Researcher: The target is a BLUF domain-containing protein from an unclassified Methylophilus.

Target sequence: MKFVLYTSALDQSKYDPSIVSDIIRHARKQNVKHSITGVLLFDGSTFTQYIEGQADGVDRLMEKILLDERHNRVFIITVGATQTRLYDKWELGYIDLTSQASDPKNIISKKDLNVKAFHKLIDRFVVG

Starting antibody Fv, with its heavy (HC) and light (LC) chains each numbered sequentially: VH: EVQLVESGGGLVKPGGSLKLSCAASGFTFRIYGMSWVRQTPEKRLELVAHIERDGDETYYPDTVKGRFTISRDNAKNTLYLQMSSLKSEDTAMYYCTRGYFQLYTLEYWGQGTTLTVSS VL: DIVMTQSHKFMSTSVGDRVSITCKASQDINQWLAWYQQRPGQSPKLLIYSADVRQTGVPDRFTGSGSGTDFTFTISSVQAEDLAVYYCQQGYSAPPTFGGGTKLEIK

Predicted complex (target, then binder):
Amino acid sequence: MKFVLYTSALDQSKYDPSIVSDIIRHARKQNVKHSITGVLLFDGSTFTQYIEGQADGVDRLMEKILLDERHNRVFIITVGATQTRLYDKWELGYIDLTSQASDPKNIISKKDLNVKAFHKLIDRFVVG
Amino acid sequence: EVQLVESGGGLVKPGGSLKLSCAASGFTFRIYGMSWVRQTPEKRLELVAHIERDGDETYYPDTVKGRFTISRDNAKNTLYLQMSSLKSEDTAMYYCTRGYFQLYTLEYWGQGTTLTVSS
Amino acid sequence: DIVMTQSHKFMSTSVGDRVSITCKASQDINQWLAWYQQRPGQSPKLLIYSADVRQTGVPDRFTGSGSGTDFTFTISSVQAEDLAVYYCQQGYSAPPTFGGGTKLEIK
């Protein structure tokens, strides 16, 4: 199976509290359609997502993400292989760092982030 | 099916100019970074130009900077390479390549078009 | 620029053999390493990316390993169609750069 770890930004110019929930709802539907599982972190302005599944399903989903106007400044951190699904319980697990951490934007460093560090980070928080 | 078809290669004298084209099909062109990669007669591979999906950012190695210009027309699904002040060392097969989205992982390569720079 | 070095320009092997091709980066490139195959008269084809991930449709006999500066590409049981030049390429920083290539010849 293939995985992609990427970031994107929430468009702050038209912020609406329901936008994040709408993004998550839509992503969960798309994940079911493409047999994708994963987890999303939100730090108040930036989404960090790990998605996993069959290679062509992951690639089709990434194409849709890059075409979606609600996803700004998509940046792929890393792409790789996984032998098993790490988040097989979730169409998309959600972690709101703004409610679970005192300094949410300091938790993820692009310089130091790799897939192993990301999974260790996820274990620290409650997934909804 | 992803297809990349280069055209515009030929024989040019030193100091001359030439423009290469690459027709892309089978994918959503505007979301991918695109590159030109050349293969010298010695079989060395060199990326000579890169352009981001929106066309706003480009990259050139020092060997061609100022002489080569990459551009794209997302409405026509076409990539271009304008080459000027050509030198004999620019003689190569030129490939149009598509990255994995914005990455330098070159998933697809065209068949190539040959540039020969000779007196 | 990051220099990619493939120490062997030529390697000779027989069908059924295991062969390994090495690539060394002049600085730490983490896992941002790809391997390409170029058969005679053809364009390069991506086989391996992210050091150890096979591209879709690439046979299981092709594997990659390594991280940092030292990388290895292995064919577990060479077949006649594997006659090609193999290139490594870093995608860690601009400009992405290629190794000089290793030509695999079949006896």

Modeller: All structures here are predicted, and every binding outcome is computed from their interfaces rather than measured.

Researcher: In the first round, is there any binding penalty from HC Y32→T + LC S50→T?

Modeller: Yes, a large predicted penalty. In the starting design, HC Y32 in CDR-H1 hydrogen-bonds to target E63, and LC S50 in CDR-L2 to the backbone of target V79. The variant cannot be placed reliably on the target. Threonine may be too short to replace the tyrosine, but either mutation could be responsible.

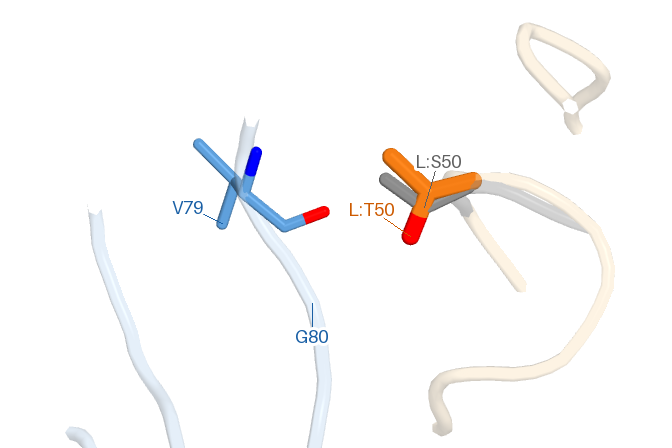
LC S50→T is overlaid on the earlier pose near target V79 and G80, with the old side chain gray, the new one orange and target residues blue. The close-ups each come from a single predicted structure, whose polar contacts are dashed; the text counts only contacts that most of the models share.

Researcher: Is HC F101→W + LC T56→Q favourable or unfavourable for binding?

Modeller: Strongly unfavourable, as modelled. HC F101 in CDR-H3 nestles against target M62, E63, L66 and I76, between a helix and a strand, while LC T56 only grazes target A55. No dependable pose emerges. Tryptophan may be too bulky there, though the pair doesn't isolate it.

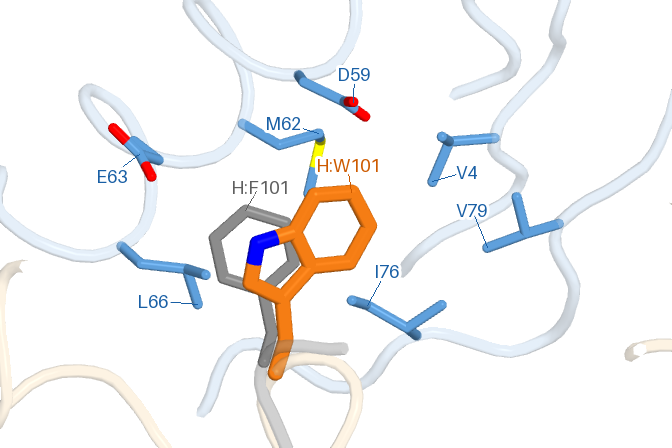
HC F101→W is shown among target M62, E63, L66 and I76.

Researcher: True or false: HC I31→L + HC L103→W strengthens binding.

Modeller: False; predicted binding gets much weaker. HC I31 lies against target helix residues E63, L66 and L67, and HC L103 against target I76. Both replacements are hydrophobic, so shape or size may be the trouble, but their contacts are too uncertain to tell.

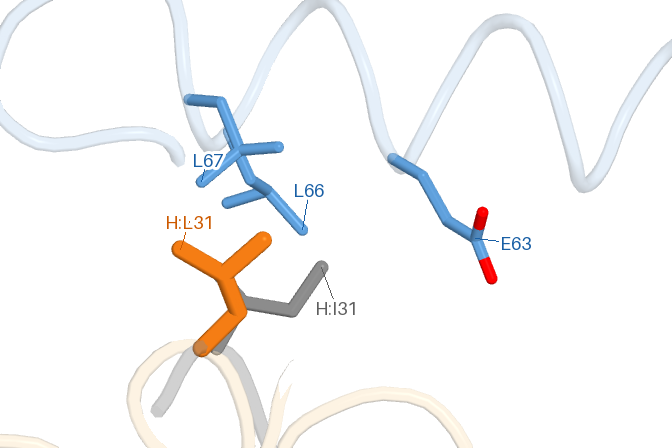
HC I31→L is overlaid on the earlier pose beside target E63, L66 and L67.

Researcher: Is HC Y100→N + HC F101→I a gain-of-affinity change?

Modeller: No, it sharply reduces expected affinity. HC Y100 contacts target K2, D59 and V79 and hydrogen-bonds to that aspartate. Removing its ring along with that of HC F101 probably hollows out the centre of the interface, and the variant has no trustworthy pose.

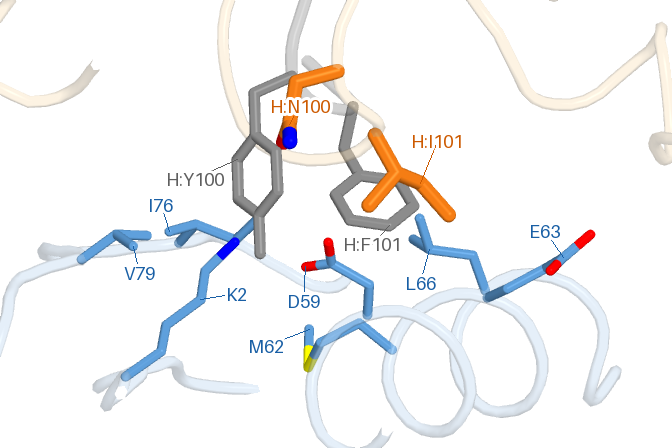
HC Y100→N and HC F101→I appear with target K2, D59, M62 and I76.

Researcher: How does HC I31→L + LC V53→I alter recognition of the target?

Modeller: Predicted recognition worsens greatly. LC V53 in CDR-L2 rests on target strand residues G80 and A81, where an extra methyl group might crowd the backbone. Leucine at HC 31 shifts the branch point facing the target helix. It has now appeared in two poor variants, but never alone, and the binding mode is again unresolved.

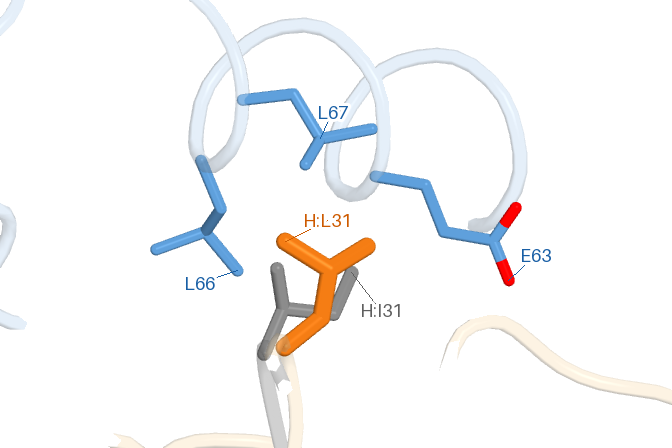
HC I31→L is superimposed on the earlier pose near target E63, L66 and L67.

Researcher: Any binding penalty from HC R30→I + HC Y100→V + HC F101→D + LC W32→S?

Modeller: Yes, a severe one is predicted. HC R30 only brushes target L67, but LC W32 in CDR-L1 covers target I77 and T78, and both central CDR-H3 rings go too. Aspartate seems ill suited to the largely nonpolar site of HC F101, although no reliable structure shows the cause.

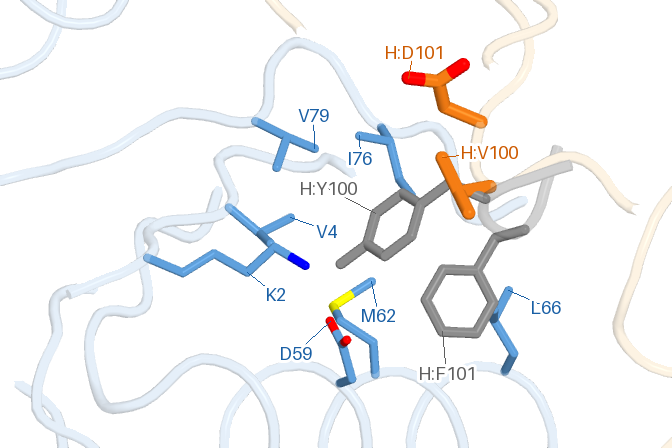
HC F101→D and HC Y100→V are overlaid on the earlier pose near target D59, M62, L66 and V79.

Researcher: State whether HC Q102→N + LC N30→D is favourable or unfavourable.

Modeller: Favourable in the prediction, so this replaces the starting design as the current lead. HC Q102 leaned on target I76; asparagine keeps that contact, adds target F75 and hydrogen-bonds to the I76 backbone. The shorter amide seems better placed to meet the strand. LC 30 goes from no steady contact to grazing target N114, and its share is unknown. Elsewhere, HC R53 gains packing with target L66, while HC Y100 gains a hydrogen bond to target K2 and contact with I76.

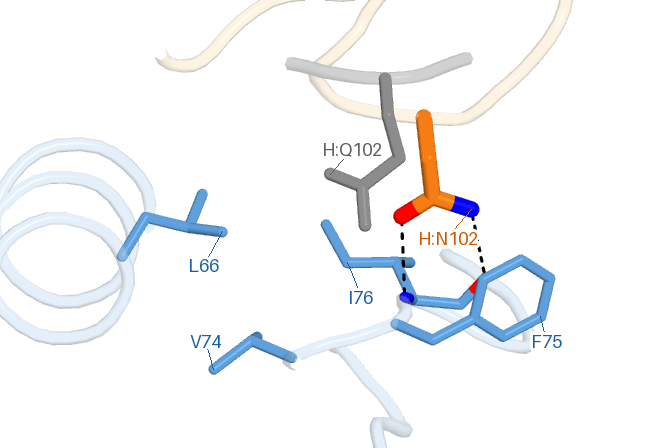
HC Q102→N is shown with target L66, V74, F75 and I76.

Researcher: True or false: adding HC Y100→A + HC L103→Y to that lead strengthens binding.

Modeller: False; modelled binding is far weaker. Alanine cannot supply the hydrogen bonds of HC Y100 to target K2 and D59, and tyrosine may fit poorly where HC L103 meets target I76 and V79. Both explanations are inferences, since the variant's placement is uncertain.

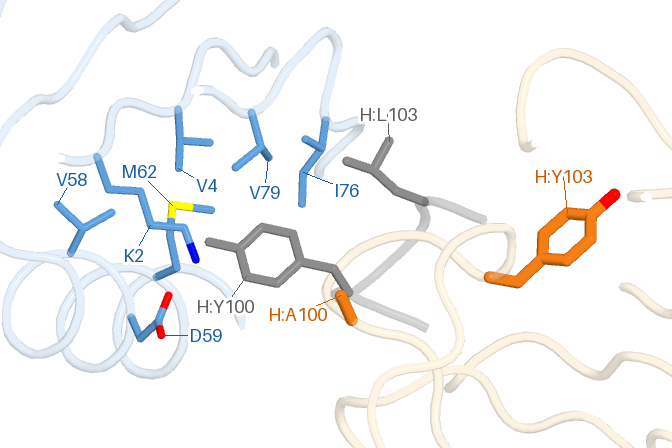
HC Y100→A and HC L103→Y appear with target K2, D59, I76 and V79.

Researcher: Does HC T28→D + HC R53→K + HC N102→R + HC L103→I bring a gain of affinity?

Modeller: No, computed affinity falls steeply. In the current lead, HC T28 skims target L67, HC R53 in CDR-H2 lies on target L66, and HC N102 and L103 hold the target strand. A long arginine could forfeit the asparagine's backbone bond, but without a credible pose the blame stays unassigned.

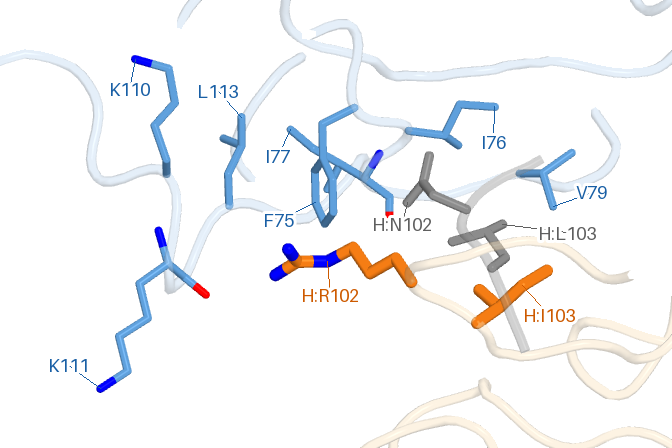
HC N102→R and HC L103→I are overlaid on the earlier pose near target F75, I76, I77 and V79.

Researcher: What does HC Y32→P + LC Y49→E do to recognition?

Modeller: It is predicted to become much worse. Proline cannot reproduce the hydrogen bond from HC Y32 to target E63 and may distort the loop. Glutamate puts a charge where framework residue LC Y49 meets nonpolar target V79. Either could explain why no convincing complex emerges.

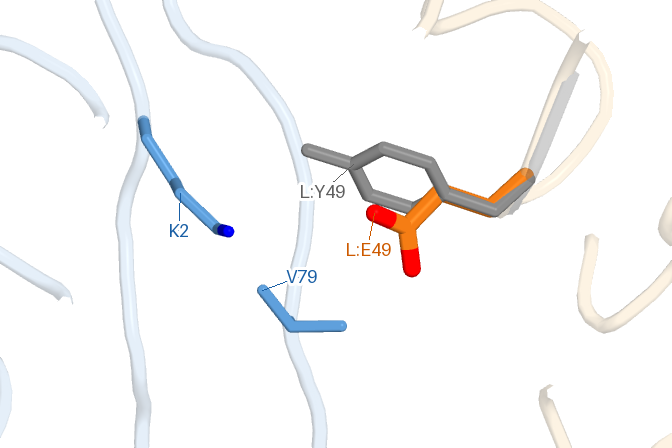
LC Y49→E is superimposed on the earlier pose beside target K2 and V79.

Researcher: Any binding penalty from HC I31→V + LC Y49→F?

Modeller: None is predicted, and no bonus either, so the current lead stays. HC V31 keeps target L66 and L67 but gives up E63. LC F49 still meets target V79, suggesting that the tyrosine's hydroxyl is dispensable. HC T28 and Y32 gain packing with target L67 and E63 respectively, while HC Y100 loses hold of target K2.

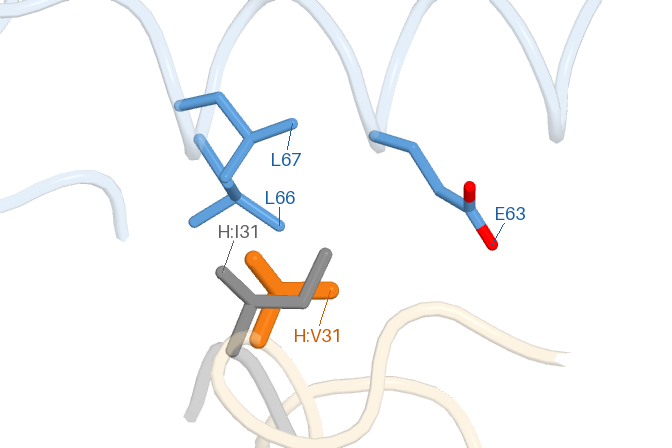
HC I31→V is shown beside target E63, L66 and L67.

Researcher: Is HC Y100→H + LC Y49→L favourable or unfavourable?

Modeller: Highly unfavourable for predicted binding. HC H100 keeps a hydrogen bond to target K2 but loses the bond to target D59 and the tyrosine's packing. LC L49 only brushes target K2 and V79. Although HC F101 gains target D59, HC N102 loses packing with target F75 and I76, and LC W32 with target I77. The smaller side chains appear to loosen the fit along the strand.

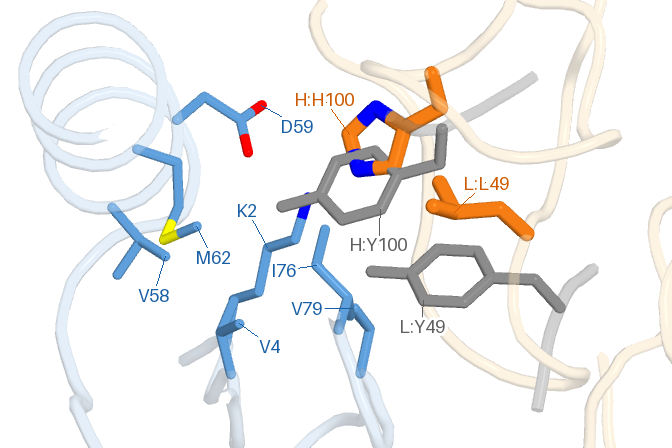
HC Y100→H and LC Y49→L appear with target K2, D59, I76 and V79.

Researcher: True or false: HC T28→N + HC I31→V + HC T105→I + LC Q31→H strengthens binding.

Modeller: True, predicted binding improves, and all four mutations join the current lead. Where HC T28 grazed target L67, asparagine contacts and hydrogen-bonds to target E63. LC H31 hydrogen-bonds to target T78, whereas the previous lead's glutamine had no steady contact. HC I105 newly brushes target V79, and HC V31 again keeps target L66 and L67 without E63.

HC R30, Y32 and Y100 gain packing with target L67, E63 and V4 respectively, though HC Y100 loses its bond to target K2 and its packing with I76. The new hydrogen bonds plausibly help, but no mutation is isolated.

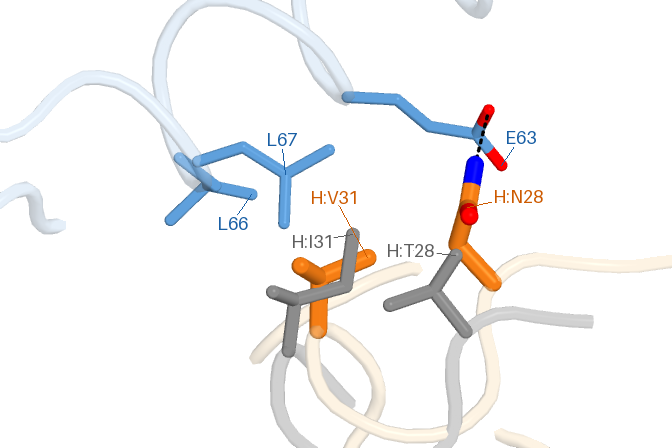
HC I31→V and HC T28→N are shown with target E63, L66 and L67.

Researcher: Is LC W32→G a gain-of-affinity mutation?

Modeller: Yes, expected affinity improves, and it is carried forward. The tryptophan lay against target I77 and T78, whereas glycine makes no lasting contact, and HC Y100 also loses packing with target K2. The contacts don't explain this gain.

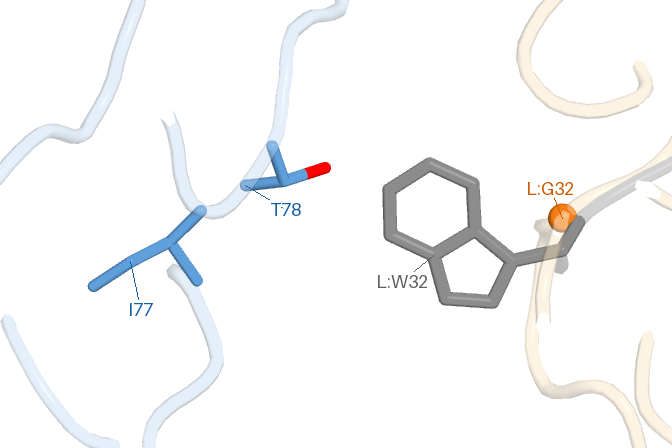
LC W32→G is shown beside target I77 and T78.

Researcher: How does HC Y100→F + HC L103→I + LC V53→P + LC T56→V alter recognition?

Modeller: Modelled recognition worsens greatly. HC F100 touches target K2, V4 and V79 but lacks the hydroxyl that bonded to target D59. HC I103 retains target I76 while losing T78 and V79. LC P53 still rests on target G80 and A81, and LC V56 still skims target A55. A new salt bridge from HC E107 to target K2 and contact from LC Y49 to target G80 don't compensate. The CDR-H3 losses are the likeliest cause.

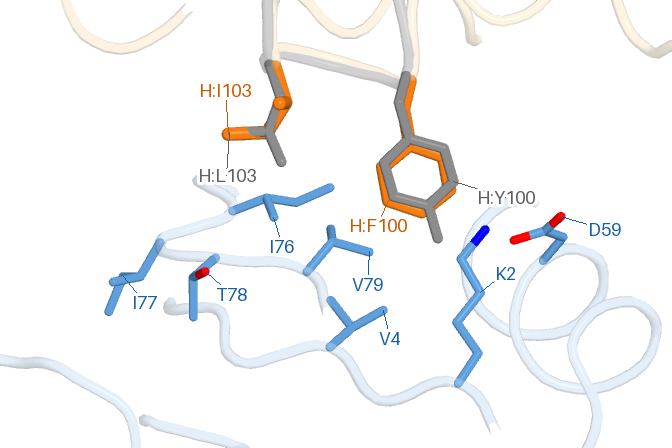
HC Y100→F and HC L103→I appear with target D59, I76, T78 and V79.

Researcher: Any binding penalty from the reversion HC V31→I?

Modeller: Neither a penalty nor a bonus is predicted, so valine stays. Isoleucine regains target E63 alongside L66 and L67, and HC Y100 recovers contact with target K2. However, HC N28 loses its hydrogen bond to target E63, and HC Y32 its packing there. These changes seem to cancel.

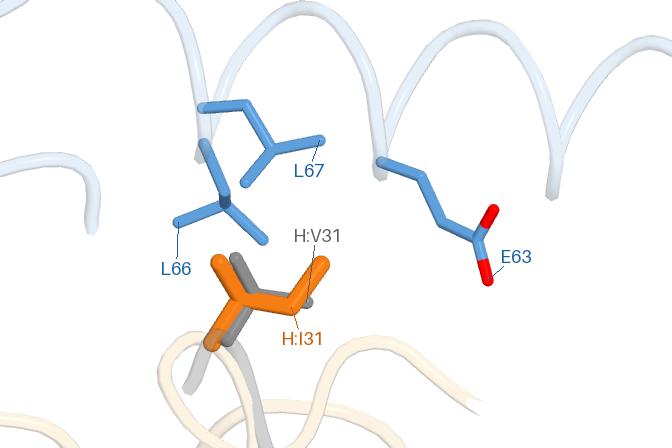
HC V31→I is shown with target E63, L66 and L67.

Researcher: State whether HC R30→K + HC Y100→N + HC I105→Q + LC D30→I is favourable or unfavourable.

Modeller: Very unfavourable, by prediction. HC K30 preserves contact with target L67, but HC N100 loses target D59 and merely grazes K2 and V79. HC Q105 and LC I30 lose faint contacts with target V79 and N114 respectively. The missing tyrosine probably matters most.

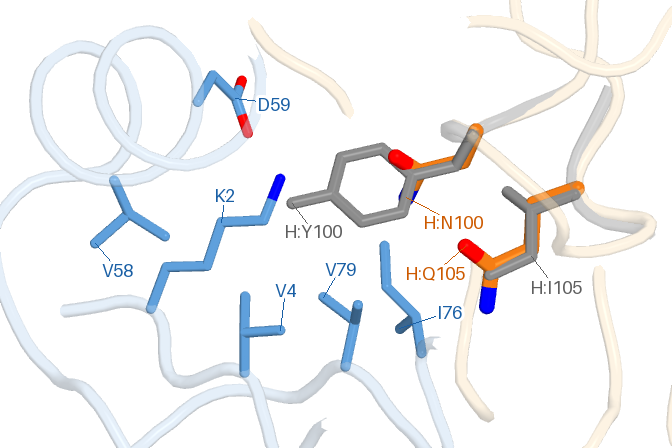
HC Y100→N and HC I105→Q appear with target K2, D59 and V79.

Researcher: Which design is best overall?

Modeller: The lead from round fourteen, predicted to bind far better than the start. It carries HC T28→N + HC I31→V + HC Q102→N + HC T105→I + LC N30→D + LC Q31→H + LC W32→G.

Final sequence: VH: EVQLVESGGGLVKPGGSLKLSCAASGFNFRVYGMSWVRQTPEKRLELVAHIERDGDETYYPDTVKGRFTISRDNAKNTLYLQMSSLKSEDTAMYYCTRGYFNLYILEYWGQGTTLTVSS VL: DIVMTQSHKFMSTSVGDRVSITCKASQDIDHGLAWYQQRPGQSPKLLIYSADVRQTGVPDRFTGSGSGTDFTFTISSVQAEDLAVYYCQQGYSAPPTFGGGTKLEIK

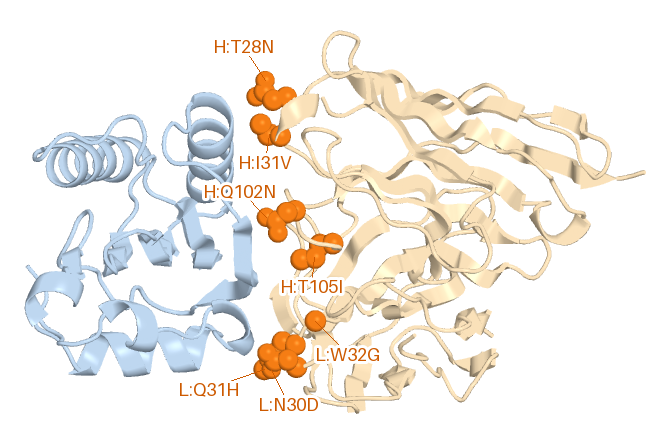
The whole final complex shows the target in pale blue and the binder in pale orange, with side chains that differ from the start as orange spheres.

Researcher: What does this target want from a binder?

Modeller: The predictions favour a CDR-H3 that bridges the target's helix and strand. That means tyrosine at HC 100 to bond with target D59, and phenylalanine at HC 101 against target M62, L66 and I76. Asparagine at HC 102 meets the target I76 backbone, and leucine at HC 103 spans target I76, T78 and V79.

Along the helix, they favour hydrogen-bond donors at HC 28 and 32 for target E63, with valine or isoleucine at HC 31 against target L66 and L67. Along the strand, they favour an aromatic ring at LC 49 beside target V79, serine at LC 50 for its backbone, and valine at LC 53 over target G80 and A81. Glycine outperforms tryptophan at LC 32, for unclear reasons.

They argue against replacing HC Y32, Y100, F101 or L103, even with similar residues, and against leucine at HC 31 or a nonaromatic residue at LC 49. Every such variant is predicted to bind far worse, though each carries other mutations, so the individual costs remain uncertain.